Client: A glutamate on a loop between helices stands out at this site on a spore coat protein from Eubacteriales.

The target is: MEEKTMINDIIEDLKFSIKDYQNAICECENIGLRQTLQQIRNNEESLQYDLIKIANLKRYSNPSPKAEIKDIDNLRKQIQ

The starting minibinder is: SMTDEEKKEKIRELLEELKEILEELKKKPGAKTKYKGLIKITANIIKKAEKRQETESPQEVLEFLEEVVRVIKKFVKKKAQ

Modelled complex:
């Protein structure tokens, strides 16, 4: 529970960090700094994606009953 | 043009300026929200610049840092408005 909340907070922080790096990249007039920021952004994107996969695995290990009920209702609507 | 020793002294000055900017940002209202991303970028770039001093010429590091200071100051101004 607390670990899942921390992972989601880190995912959100990385999303904003990635956007901030992109904004800085767009202001660069020097290729050296521009490429350095691109490398950092790419590393953060890879980390965020890995954390998203971890967060999804933890959700599947402890699924929400509300989501299951919603899926059943959606199927009933599709069949009718 | 500048000697290598003059470039190294300028590099020290620019790194000190960046570190001062970083500490000022950490003390601002909004450090954990408005300025959080800029604080992270500034800290990471300082680390990268210090690593570059170990492997790159003074000219290469100086050019890198001059651009860093320009970009960081631009974003500090934007966030302050």
């Amino acid at each position: 529970m607390e670990e899942k909340t921390m992972i989601n907070d880190i995912i959100e922080d990385l999303k904003f960090s990635i956007k901030d790096y992109q904004n800085a990249i767009c202001e660069c007039e020097n290729i050296g700094l521009r490429q350095t920021l691109q490398q950092i952004r790419n590393n953060e994107e890879s980390l965020q994606y890995d954390l998203i996969k971890i967060a999804n695995l933890k959700r599947y290990s402890n699924p929400s009953p509300k989501a299951e009920i919603k899926d059943i209702d959606n199927l009933r609507k599709q069949i009718q | 043009s500048m000697t290598d020793e003059e470039k190294k002294e300028k590099i020290r000055e620019l790194l000190e300026e960046l570190k001062e900017i970083l500490e000022e940002l950490k003390k601002k209202p909004g450090a954990k929200t408005k300025y959080k991303g800029l604080i992270k970028i500034t800290a990471n770039i300082i680390k990268k610049a210090e690593k570059r001093q170990e492997t790159e010429s003074p000219q290469e590091v100086l050019e890198f840092l001059e651009e860093v200071v320009r970009v960081i100051k631009k974003f500090v101004k934007k966030k302050a408005q």

How do they meet?

Consultant: Everything said here about structures and binding is computed, not measured. The binder's third helix faces that glutamate, target Glu29, and nearby Glu27 and Leu33. Its second helix crosses target Ser17, Tyr21 and Thr36. Each design is compared with the parent sequence, meaning the best so far.

Client: Binder Arg70 forms a salt bridge with target Glu29 and hydrogen-bonds to the backbone of Glu27. Does histidine in place of Arg70 improve affinity?

Consultant: No, predicted affinity drops sharply, and no reliable binding arrangement emerges. Histidine, shorter and mostly neutral, probably cannot maintain those links.

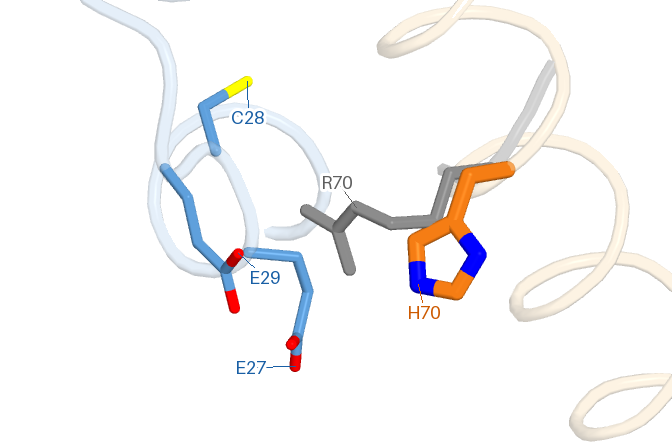
Histidine (orange) in place of Arg70 (gray), overlaid on the parent's pose, with target Glu27, Cys28 and Glu29 (blue). Dashes in these pictures mark polar contacts in a single prediction; the text follows the consensus of the predictions, so the two can differ.

Client: Is binding improved with glutamate in place of Arg70?

Consultant: No, modelled binding declines steeply. The new contacts are uncertain, but an acid here would likely repel target Glu27 and Glu29.

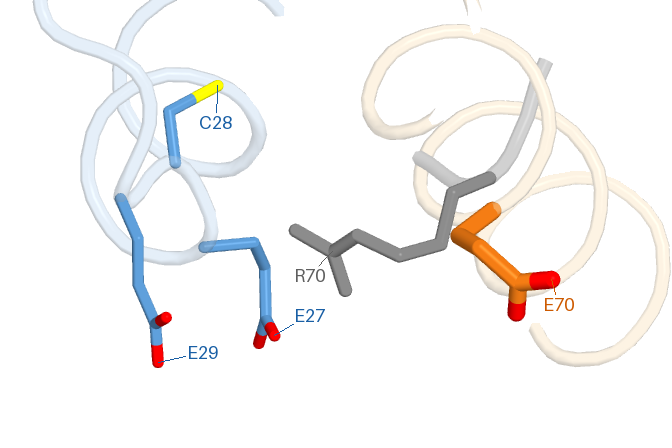
Glutamate in place of Arg70, with target Glu27, Cys28 and Glu29.

Client: Is lysine in place of Arg70 an upgrade or a downgrade?

Consultant: A predicted downgrade, though a milder one, with no dependable pose. Positive charge seems to help, but arginine's reach and branched hydrogen-bonding tip apparently matter too.

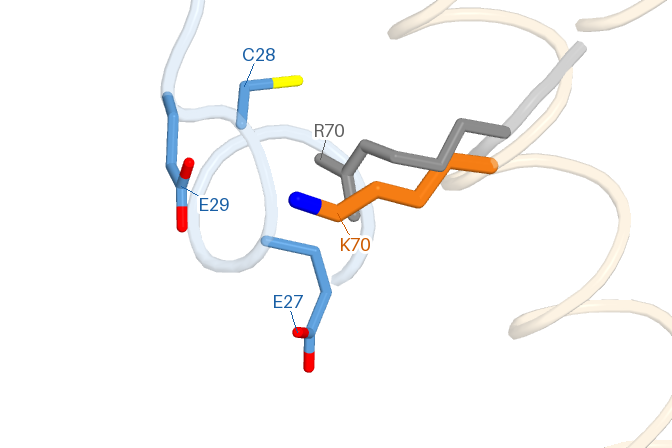
Lysine in place of Arg70, beside target Glu27, Cys28 and Glu29.

Client: Binder Phe75 rests against target Asn23, Ala24 and Glu27. Would tryptophan in its place be a gain or a loss?

Consultant: A computed loss, leaving the binder's placement unclear. A larger ring may fit poorly on this mostly polar patch.

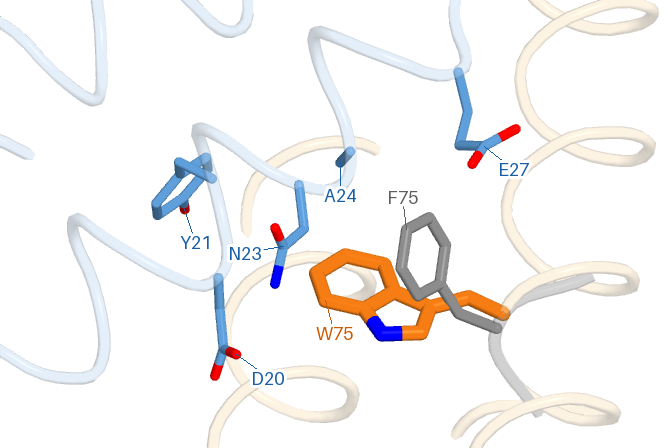
Tryptophan in place of Phe75, near target Asn23, Ala24 and Glu27.

Client: Binder Phe64 covers target Gly32, Leu33 and Thr36. Does arginine in place of Phe64 improve affinity?

Consultant: No, expected affinity falls a long way, and the complex is unresolved. The flat surface around the glycine probably suits a nonpolar ring better than a flexible, charged chain.

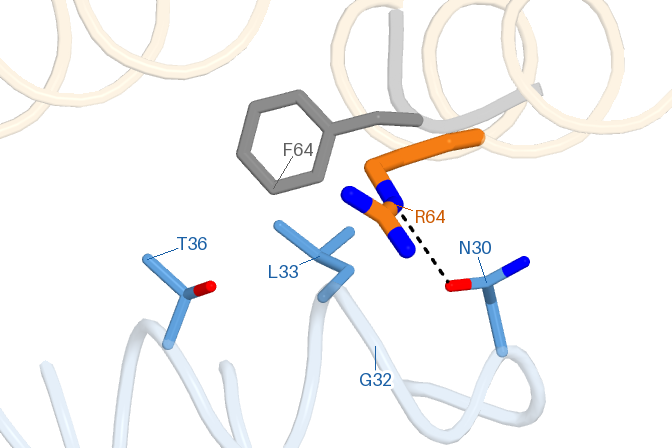
Arginine in place of Phe64, with target Gly32, Leu33 and Thr36.

Client: Binder Lys40 hydrogen-bonds to target Ser17 and pairs with Glu44. Is binding better with tyrosine in place of Lys40?

Consultant: No, predicted binding declines. Tyrosine's contacts cannot be trusted, but losing the salt bridge is a plausible cause.

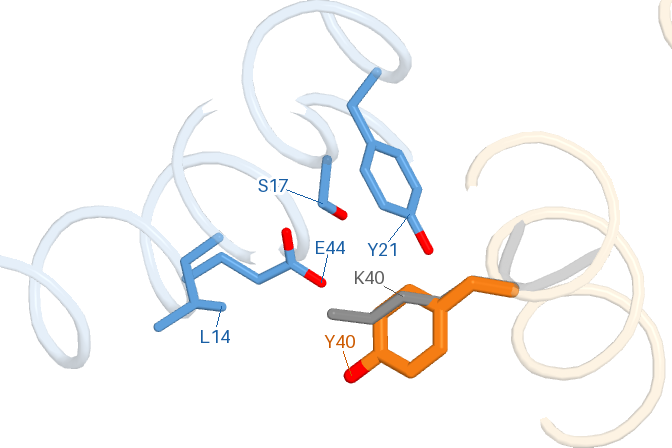
Tyrosine in place of Lys40, overlaid on the parent's pose, with target Ser17, Tyr21 and Glu44.

Client: Binder Gly37 only grazes target Asp20. How does alanine in place of Gly37 rate?

Consultant: As a modelled downgrade, without a settled pose. So faint a contact explains little, though there may be no room for a methyl group.

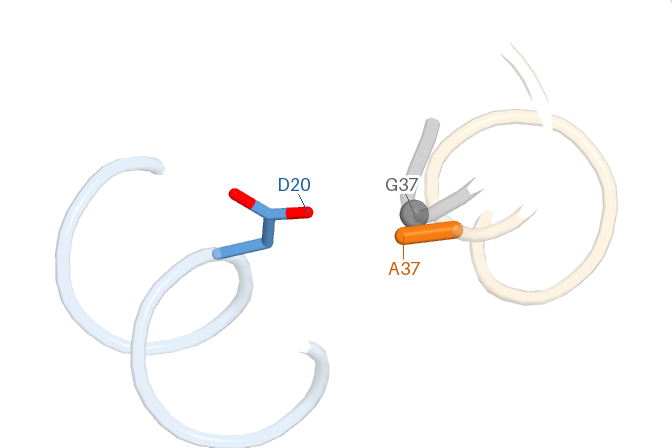
Alanine in place of Gly37, beside target Asp20.

Client: Binder Asn44 hydrogen-bonds to target Tyr21. Is phenylalanine in place of Asn44 a gain or a loss?

Consultant: A predicted loss, with the geometry in doubt. Phenylalanine cannot make that hydrogen bond and may crowd the tyrosine.

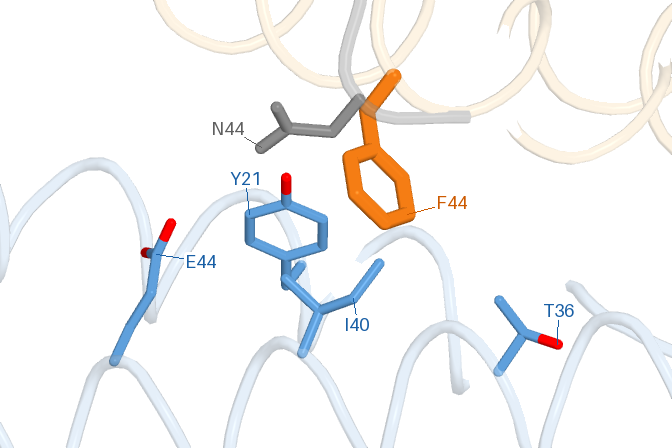
Phenylalanine in place of Asn44, with target Tyr21, Thr36, Ile40 and Glu44.

Client: Binder Glu67 touches target Leu33 and hydrogen-bonds to the backbone of Glu29 and Asn30, despite Glu29's like charge. Does histidine in place of Glu67 raise affinity?

Consultant: No, computed affinity drops heavily, and no convincing complex appears. The loop's backbone amides probably prefer a carboxylate as their hydrogen-bond acceptor.

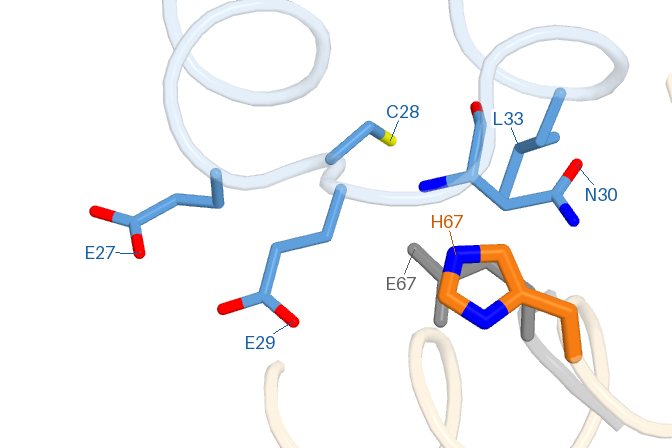
Histidine in place of Glu67, with target Glu29, Asn30 and Leu33.

Client: Does the version with lysine in place of Glu67 bind better?

Consultant: No, predicted binding declines greatly, and its contacts are unreliable. Lysine complements the loop's charge but cannot accept hydrogen bonds, which seems to count for more.

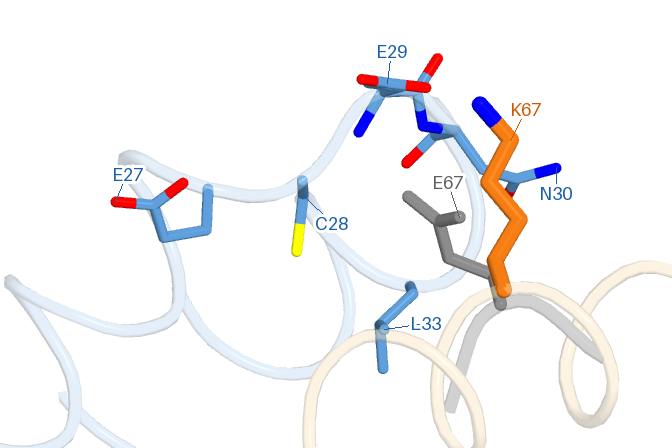
Lysine in place of Glu67, overlaid on the parent's pose, with target Glu29, Asn30 and Leu33.

Client: Is tyrosine in place of Glu67 a step up or down?

Consultant: A large step down in the predictions, again with uncertain placement. The bulky ring is presumably a poor substitute for a carboxylate against the loop.

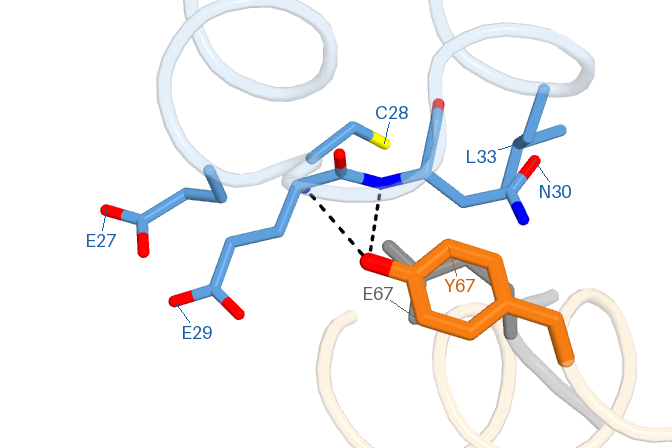
Tyrosine in place of Glu67, near target Glu29, Asn30 and Leu33.

Client: Binder Glu63 just brushes target Asn30. Would aspartate in place of Glu63 be a gain or a loss?

Consultant: Neither, as modelled, so the parent sequence stays. Aspartate makes no lasting contact with the target, suggesting a peripheral position.

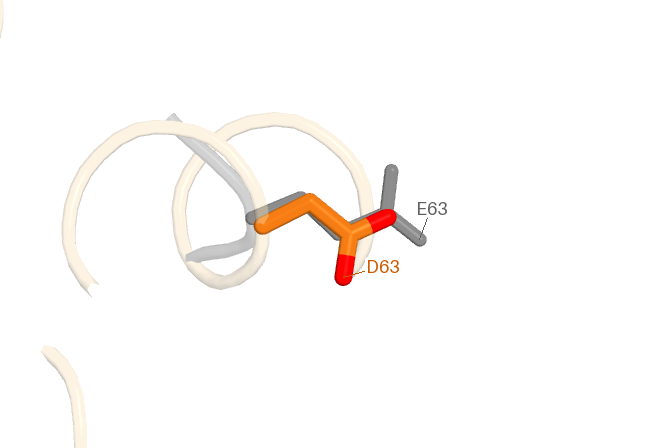
Aspartate in place of Glu63, with no target residue close enough to draw.

Client: Back at the ring over target Gly32, Leu33 and Thr36, does tyrosine in place of Phe64 improve affinity?

Consultant: No, predicted affinity drops, though less than with arginine, and the pose is doubtful. Keeping the ring probably helps, while burying a hydroxyl may be costly.

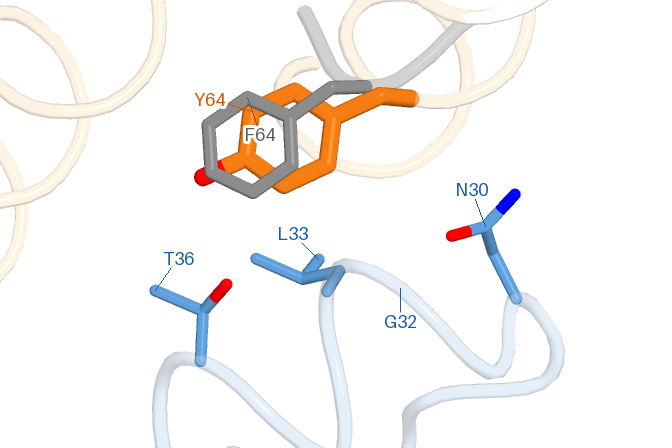
Tyrosine in place of Phe64, with target Gly32, Leu33 and Thr36.

Client: Is binding improved with glutamate in place of Phe75, the ring against target Asn23, Ala24 and Glu27?

Consultant: Yes, predicted binding improves greatly, and this design becomes the parent sequence. Glu75 still lies against target Asn23 and Ala24, although near the like charge of Glu27. Binder Val71 gains contact with target Ala24 and Cys28, and binder Lys79 forms a salt bridge with target Asp20. Removing the ring may let the helix settle closer, which fits the tryptophan result.

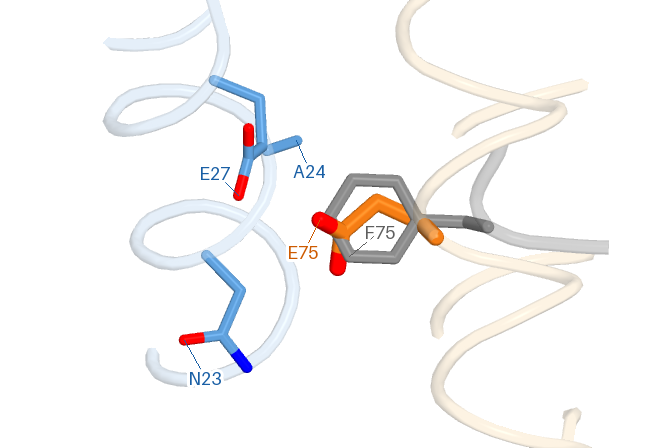
Glutamate in place of Phe75, with target Asn23, Ala24 and Glu27.

Client: Binder Glu67 now touches target Cys28 as well, while still holding the loop backbone. How does arginine in place of Glu67 rate?

Consultant: As a severe computed downgrade, with no trustworthy arrangement. Like lysine, arginine offers hydrogen-bond donors where an acceptor seems needed.

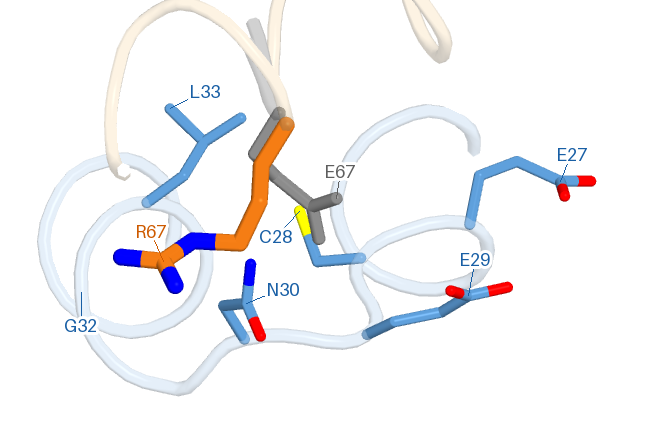
Arginine in place of Glu67, overlaid on the parent's pose, with target Cys28, Glu29, Asn30 and Leu33.

Client: Would aspartate in place of Glu67 be a gain or a loss?

Consultant: A predicted gain, and the swap joins Glu75 in the parent sequence. Asp67 keeps the backbone hydrogen bonds to target Glu29 and Asn30. Binder Lys48 loses contact with target Ile40, and binder Val71 with target Leu33. The contacts alone do not explain the gain, but a shorter acid may hold the loop with less flexibility to give up.

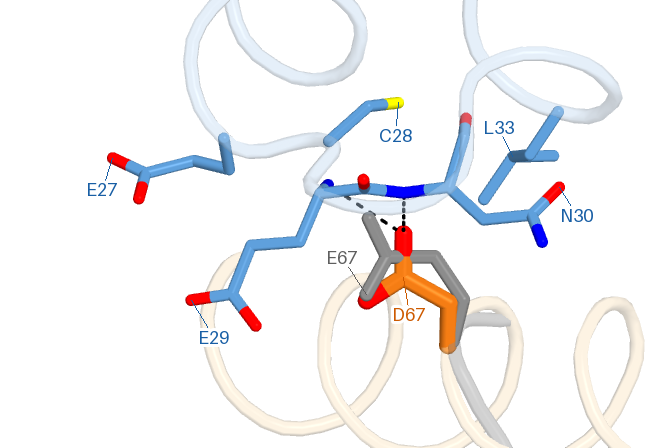
Aspartate in place of Glu67, with target Glu29, Asn30 and Leu33.

Client: Binder Val68 leans on target Leu33. Does glycine in place of Val68 improve affinity?

Consultant: Yes, modelled affinity improves, and the swap is kept. Gly68 hardly reaches Leu33. Binder Asn44 gains contact with target Ile40 and binder Phe64 with target Thr36, while binder Ile45 leaves target Leu37. Glycine usually destabilizes helices, but here the freed space may let neighboring side chains seat better.

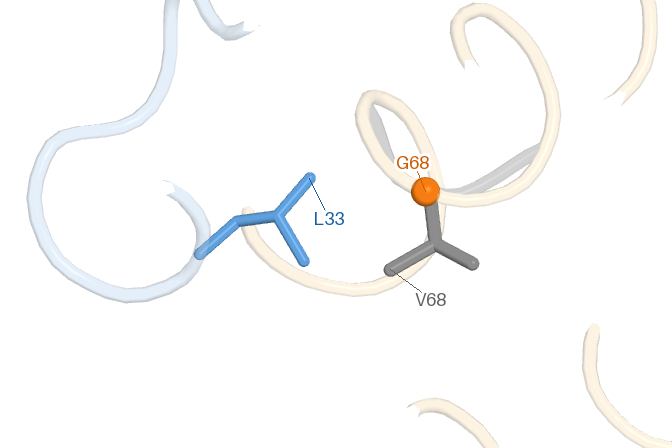
Glycine in place of Val68, beside target Leu33.

Client: Which design ranks highest overall?

Consultant: The one combining Asp67, Gly68 and Glu75. It is predicted to bind far better than the start, with a confidently modelled interface.

Its sequence is: SMTDEEKKEKIRELLEELKEILEELKKKPGAKTKYKGLIKITANIIKKAEKRQETESPQEVLEFLEDGVRVIKKEVKKKAQ

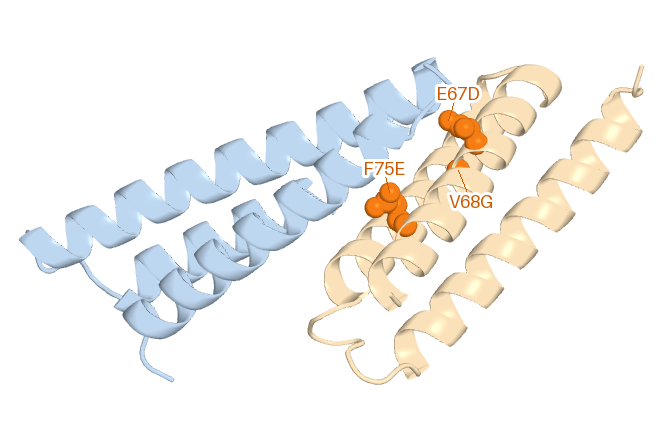
The whole final complex, with the target pale blue, the binder pale orange and the changed side chains as orange spheres.

Client: What does this target want from a binder?

Consultant: The predictions favor a precise hold on the target's loop. That means an acid at binder position 67, preferably aspartate, for the backbone of Glu29 and Asn30, and arginine at 70 for Glu29's charge and Glu27's backbone. They also favor phenylalanine at 64, over target Gly32, Leu33 and Thr36. On the second helix, they prefer lysine at 40 for target Ser17 and Glu44, and asparagine at 44 for target Tyr21. Less bulk fares better elsewhere, with glycine at binder positions 37 and 68 and glutamate at 75.

They argue against bases or rings at 67, aromatics at 40, 44 or 75, polar groups at 64, and giving up the positive charge at 70. Although the site is acidic, backbone hydrogen bonds and close fit appear able to outweigh simple charge matching.